Q: The target is the putative regulatory protein Tmel_0100: MFGLINIGFGNVIAGDRIVAIVNPESAPLKRLKEDAKEEGKLIDATYGRKTRAILISDSNHIILSAIQPETIAQRFMQSFFEIEEQLERIRRKG

The starting minibinder is: SEPFIAVSPDGVVGIMNRIVALHRRAKRRGDRRGIRFWRRVQKTAIAQLPRDEARRVLDFLLRELRGPSDAAFLAELAADFDRIH

A model of the two together, with the target as the first chain:
């Protein structure tokens, strides 16, 4: 389970909705971005800065972030471990 | 370059399991745009992962995608793998 993840400029996303975080540079990803934009499923959270990461959601959205993919991934994993520790505390008290 | 796949503690296998589930859901719903979307995500994984991980993904998809419409797509994935790696 993941919490809310900061993806830049005060924007947060539910971590459980994110399937993958990818580098913005590849031919298949270019086509994904084009299709998402055409369908109104492209979310630009870069605020005009260079896209450093692309997040792929379980709702078929493509989210552009100016934060490096390693940093977003680190935030995901930290959120996961914090929530798992909370759940283990709940389980242990039984 | 490598995709940084960070949303599963089980690594690439966990991510690919989720992608296959979403692909199958789109097929069950007759959602042609969703099918195209998740197929392109699978192609992105082949293109961005290092060779050994991309090979494991390809082998996994060959095992998991068994529908009549998947044969042509799997041939595309295998061709992409050979061209890129």
């Amino acid at each position: 389970m993941f919490g809310l993840i900061n993806i830049g400029f005060g924007n947060v996303i539910a971590g459980d909705r994110i399937v993958a975080i990818v580098n913005p540079e590849s031919a298949p990803l270019k086509r994904l971005k084009e299709d998402a934009k055409e369908e109104g499923k492209l979310i630009d959270a870069t605020y005009g800065r260079k896209t450093r990461a692309i997040l792929i959601s379980d709702s078929n959205h493509i989210i552009l972030s100016a934060i490096q993919p390693e940093t977003i991934a680190q935030r995901f994993m930290q959120s996961f471990f914090e929530i798992e520790e909370q759940l283990e505390r709940i389980r242990r008290k039984g | 370059s490598e995709p940084f796949i960070a949303v599963s503690p089980d690594g690439v296998v966990g991510i690919m399991n989720r992608i296959v589930a979403l692909h199958r859901r789109a097929k069950r719903r007759g959602d042609r745009r969703g099918i195209r979307f998740w197929r392109r995500v699978q192609k992105t994984a082949i293109a961005q992962l290092p060779r050994d991980e991309a090979r494991r993904v390809l082998d996994f998809l060959l095992r998991e995608l068994r529908g009549p419409s998947d044969a042509a797509f799997l041939a595309e994935l295998a061709a992409d793998f050979d061209r890129i790696h």

A: Every structure and binding effect discussed here is a computed prediction, not a measurement.

Q: The first round combines binder edits A6→T, G34→K and F37→W. A6 has no steady contact, G34 grazes target N60, and F37 packs against target L32, I56, N60 and I62. Is this affinity-enhancing, reducing or neutral?

A: Strongly affinity-reducing, by prediction. T6 stays free, K34 meets target N60 and W37 adds D35. However, binder R36 loses its salt bridge to D35, and binder W38 loses its I56 contact and N60 hydrogen bond. Added bulk may crowd this patch, though no single edit can be blamed.

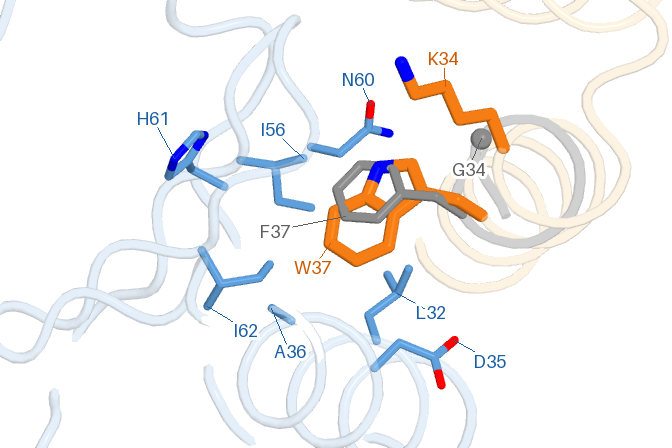
F37→W and G34→K near target L32, D35, I56, N60 and I62, with old side chains gray, new ones orange and target residues blue. In every panel, a dashed line is a polar contact in that particular model; the description keeps to bonds found in a majority of the models.

Q: Binder R18 hydrogen-bonds to the backbone of target D16 and I18, touches V19 and salt-bridges D58. Binder R40 lies against target R31 and L32 and pairs with D35, while binder D31 is free. True or false: R18→I, D31→N and R40→Q together cost binding.

A: True, much predicted binding is lost, and no reliable pose emerges. Isoleucine cannot make arginine's polar bonds, which is one plausible cause.

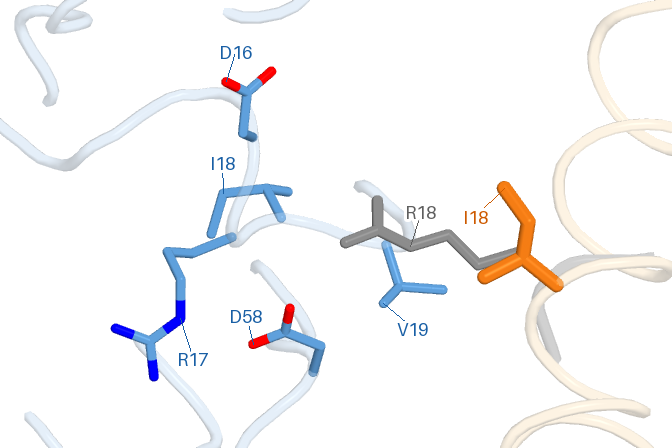
R18→I, laid onto the earlier pose, beside target D16, I18, V19 and D58.

Q: Would A6→L, P9→L and D31→N be preferred over the starting design? Of these binder residues, only P9 has a steady contact, with target F80.

A: No, the start is predicted to bind far better. L9 reaches target M77 as well as F80, while L6 and N31 stay free. The contacts don't explain the loss.

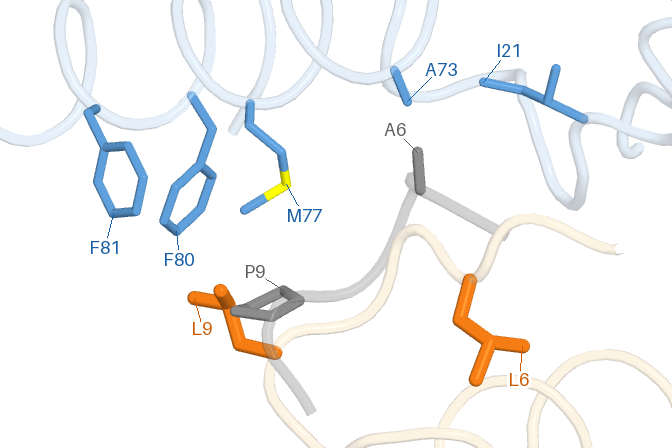
P9→L and A6→L near target I21, A73, M77 and F80.

Q: Imagine A6→L, L22→F and R36→Y. Binder A6 is free, L22 rests on target D58, and R36 salt-bridges target D35. How would affinity compare?

A: Predicted affinity is much lower, with no dependable pose. Removing the salt bridge and enlarging position 22 could both contribute.

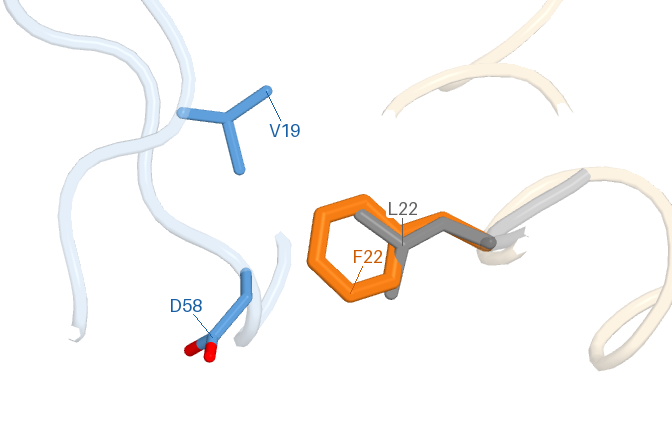
L22→F, laid onto the earlier pose, beside target V19 and D58.

Q: If A6→D alone went into that free loop position, would the complex be more or less stable?

A: About equally stable in the model. D6 makes no steady contact either, so the start remains the current lead.

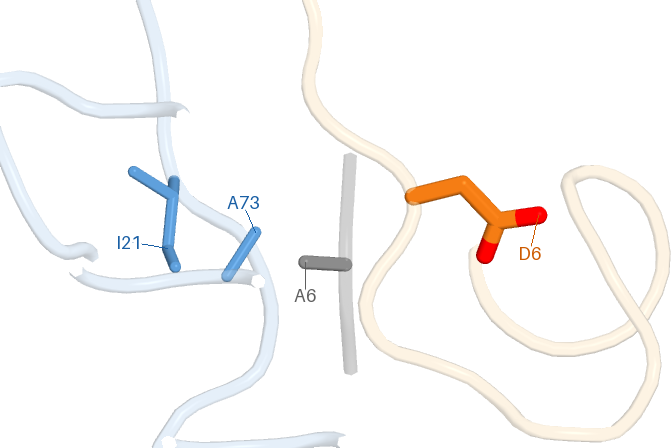
A6→D near target I21 and A73.

Q: Binder V7, in the same loop, sits against target I18, V19, I21 and F76. How would you categorise V7→R?

A: Affinity-enhancing in the predictions, and it becomes the current lead. R7 trades target I21 for F2 and hydrogen-bonds to the I18 backbone, while binder R25 gains a bond to the backbone of target D58. Arginine's long stem probably preserves nonpolar packing while its tip reaches a polar partner.

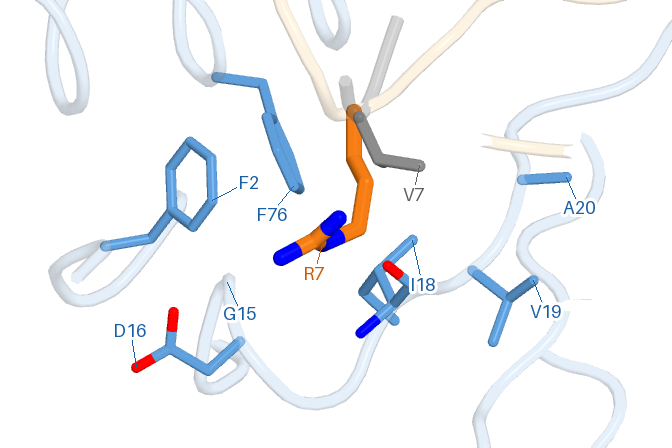
V7→R among target F2, I18, V19 and F76.

Q: Binder P3 touches target N23 and shares a backbone hydrogen bond with it, V41 contacts target I56, and A47 brushes target S26. True or false: P3→D, V41→M and A47→G cost binding.

A: True, with a large predicted loss. M41 adds target L32, but D3 loses the backbone bond and G47 makes no steady contact. Binder I5 and K43 also leave target A73 and P28, respectively. Replacing a rigid proline and putting glycine in a helix may loosen the binder.

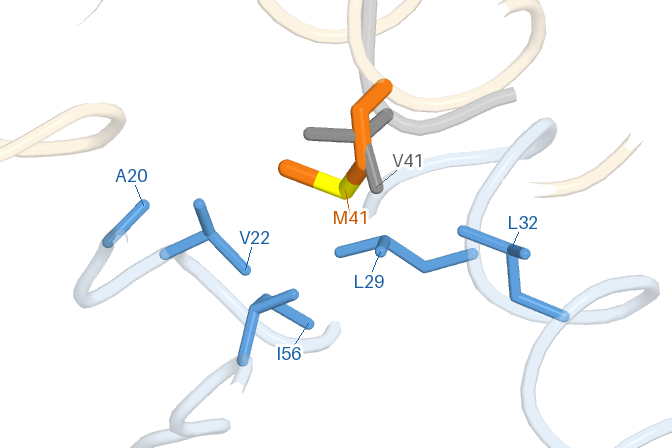
V41→M near target L29, L32 and I56.

Q: Would F37→L be preferred over the current lead? It replaces the ring in the binder's second helix that meets target L32, I56, N60 and I62.

A: No, the lead is predicted to bind far better, and the variant finds no convincing pose. Leucine is also hydrophobic, so the ring's size and flat shape probably matter.

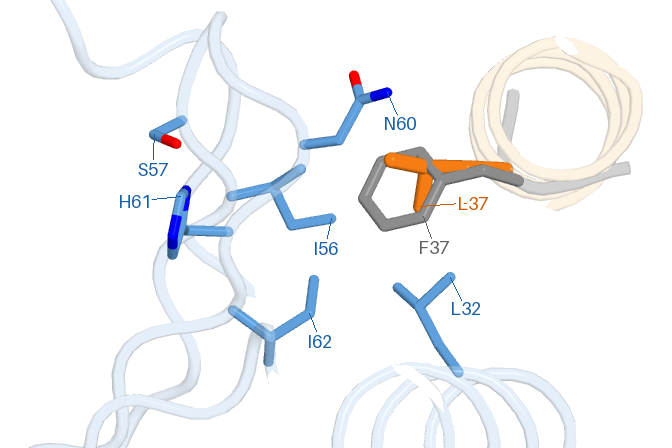
F37→L near target L32, I56, N60 and I62.

Q: Imagine only L22→N, where the binder's first helix rests on target D58. How would affinity compare?

A: Lower, by prediction. N22 only skims target V19 and D58, and binder I19 loses target V19, although binder W38 gains S57. A small polar side chain seems to cover this spot less well.

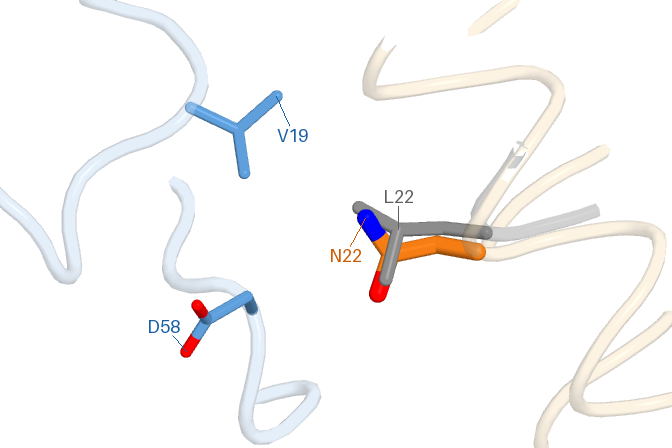
L22→N beside target V19 and D58.

Q: If L22→F replaced that same leucine against target D58, would the complex be more or less stable?

A: Less stable, as modelled. F22 keeps the contact and binder I5 gains target I21, but binder R25 loses its bond to the D58 backbone. Taken with asparagine, this suggests that leucine's particular size and shape suit the site.

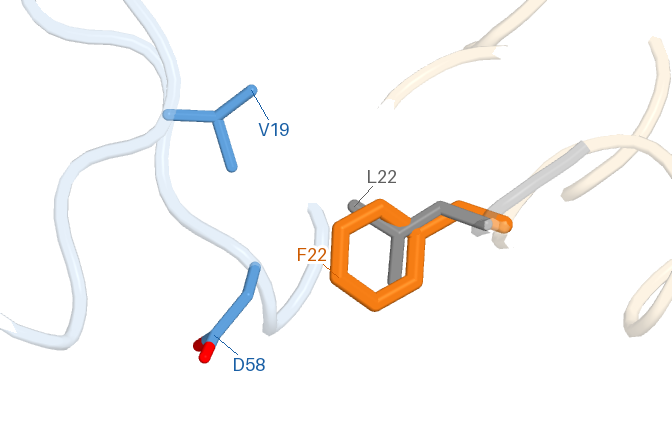
L22→F beside target V19 and D58.

Q: Categorise S8→G, R18→A and K43→A. Binder S8 is free, R18 engages target D16, I18, V19 and D58, and K43 leans on target P28.

A: Predicted to be sharply affinity-reducing, with no trustworthy pose. Both rounds that replace R18 end this way, which suggests its polar bonds matter, although it is never changed alone.

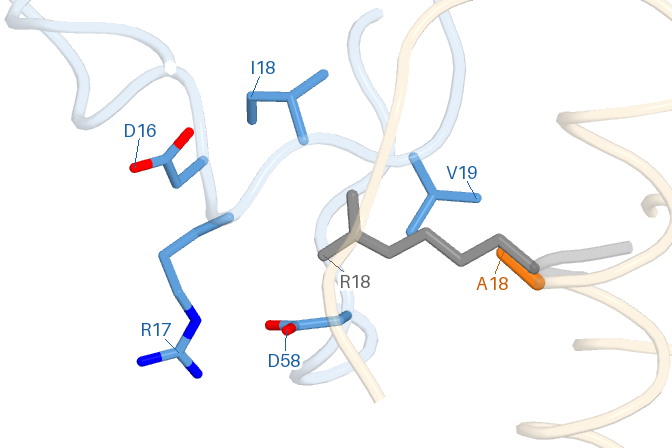
R18→A, laid onto the earlier pose, beside target D16, I18, V19 and D58.

Q: Binder F4 lies against target A20 and V22. True or false: F4→A costs binding.

A: False; predicted binding is retained, though the lead keeps F4. A4 only grazes target I21 and P69, and binder I5 loses target P69 and A73. The contacts don't explain this tolerance.

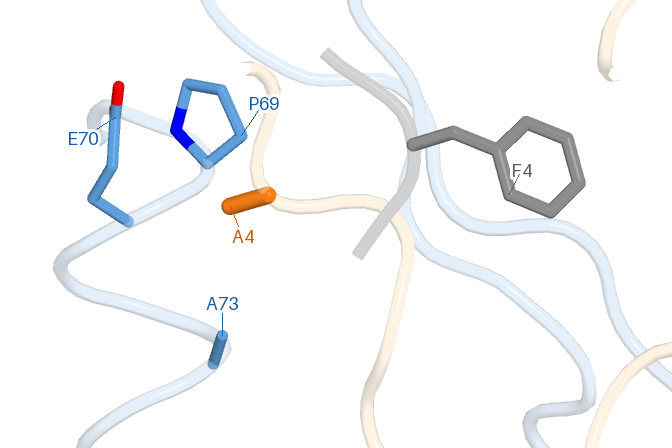
F4→A, with the old binder laid onto the new pose, near target P69, E70 and A73.

Q: Would E2→R, I15→T and T44→V be preferred? These binder residues make only light contacts: E2 with target E70, I15 with V19 and A20, and T44 with V22, S26, P28, L29 and L32.

A: Yes, the variant is predicted to bind better, and all three edits enter the current lead. R2 and T15 still touch lightly, while V44 settles against target V22, P28 and L29. Swapping a hydroxyl for a methyl suits that nonpolar patch, but its share of the gain is unknown.

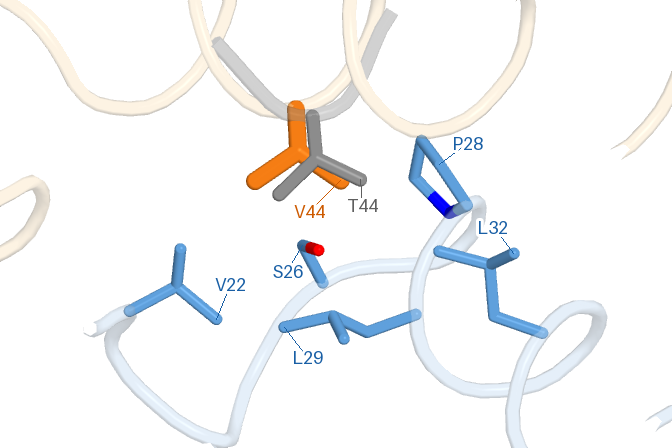
T44→V among target V22, P28, L29 and L32.

Q: Imagine T15→L alone, where the binder's threonine brushes target V19 and A20. How would affinity compare?

A: It is predicted to be lower. L15 packs more firmly against target V19, so the contacts offer no clear reason.

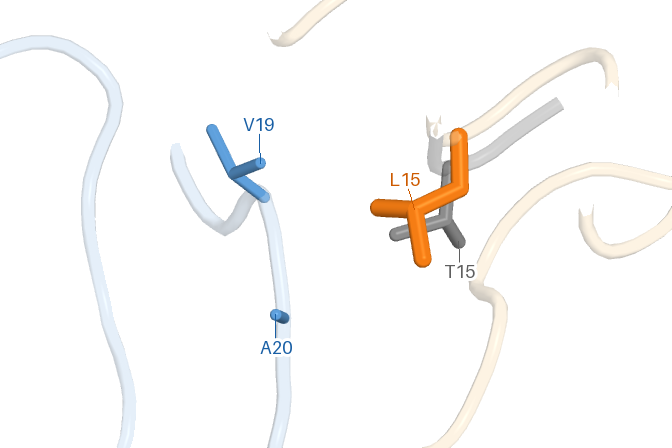
T15→L beside target V19 and A20.

Q: Binder R7 now contacts target F2, I18 and F76 and bonds to the I18 backbone. Would R7→W make the complex more or less stable?

A: About equally stable in the predictions, so R7 stays. W7 loses the hydrogen bond but adds target V19, A20, I21, A73 and M77, and binder R40 gains a bond to the backbone of target R31. Broader packing may offset the lost bond.

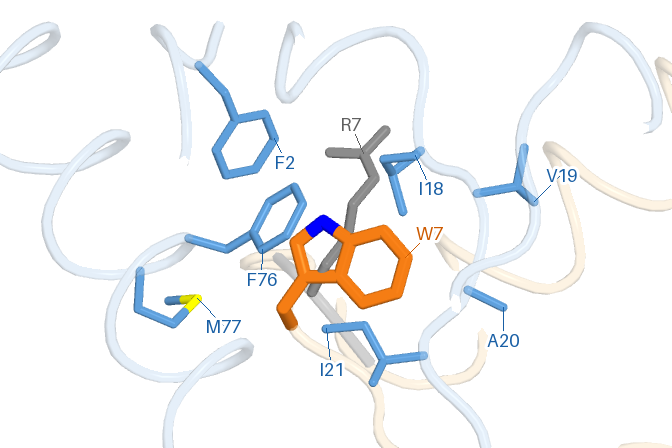
R7→W among target F2, I18, I21, F76 and M77.

Q: Binder R40 salt-bridges target D35 and lies against L32 and the positively charged R31. How would you categorise R40→L?

A: Affinity-enhancing, as computed, and it joins the current lead. L40 gives up the salt bridge and packs against target P28, R31 and L32. Removing charge repulsion and adding nonpolar contact probably outweigh that loss.

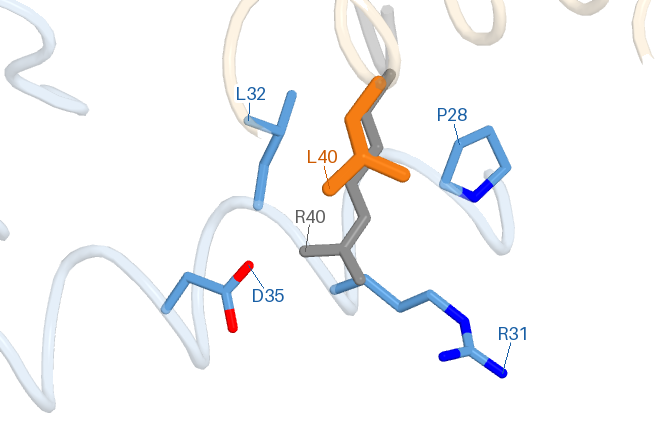
R40→L near target P28, R31, L32 and D35.

Q: Binder F37 contacts target L32, I56, N60 and I62, V41 meets L32 and I56, and K43 meets P28. True or false: F37→V, V41→L and K43→I cost binding.

A: True, predicted binding drops steeply. V37 scarcely reaches its patch, L41 trades target L32 for A20, and I43 has no steady contact. Binder W38 loses its N60 hydrogen bond, and binder L40 and V44 lose target R31 and P28, respectively. The missing ring is a likely contributor.

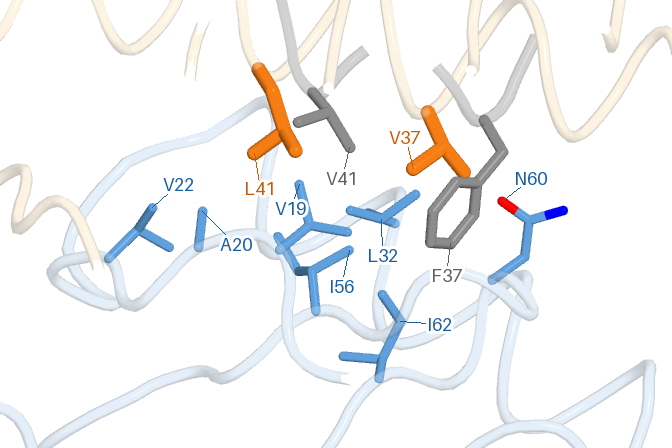
F37→V and V41→L near target A20, L32, I56, N60 and I62.

Q: Would F37→L alone be preferred on this lead, where the ring still meets target L32, I56, N60 and I62?

A: No, the lead is predicted to bind far better. L37 retains only target N60, binder W38 loses its packing on D58 and N60, and binder V41 loses L32. New contacts elsewhere, including a salt bridge from binder R33 to target E38, don't compensate. The ring appears to seat its neighbours too.

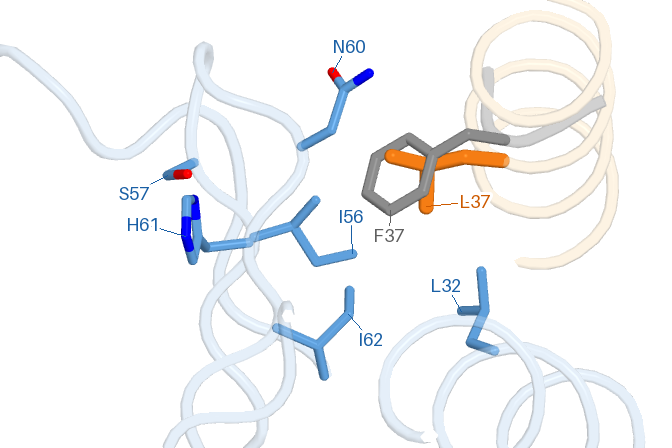
F37→L beside target L32, I56, N60 and I62.

Q: Which design comes out best?

A: The one carrying E2→R, V7→R, I15→T, R40→L and T44→V. It is predicted to bind far better than the start, with a confidently modelled interface: SRPFIARSPDGVVGTMNRIVALHRRAKRRGDRRGIRFWRLVQKVAIAQLPRDEARRVLDFLLRELRGPSDAAFLAELAADFDRIH

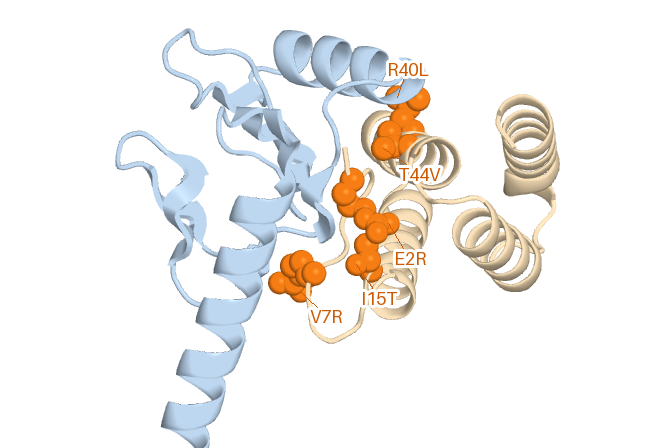
The final complex, with the target pale blue, the binder pale orange and side chains that differ from the start as orange spheres.

Q: What does this target want from a binder?

A: The predictions favor a second helix with phenylalanine at 37 against target L32, I56 and I62, and W38 beside it bonding to target N60. Aliphatic L40, V41 and V44 cover the surface around target V22, P28, L29 and L32, while binder R33 and R36 pair with target E39 and D35.

In the first helix, they favor keeping R18 for the target's D16 and I18 backbone and its D58, leucine at 22, and threonine over leucine at 15. In the binder's opening loop, I5 shares a backbone bond with target I21, and position 7 favors a large side chain, arginine or tryptophan, reaching target F2, I18 and F76. Alanine at 4 and aspartate at 6 are tolerated.

They argue against shrinking F37, putting asparagine or phenylalanine at 22, and keeping arginine at 40 beside target R31. Extra contacts alone do not ensure better predicted binding.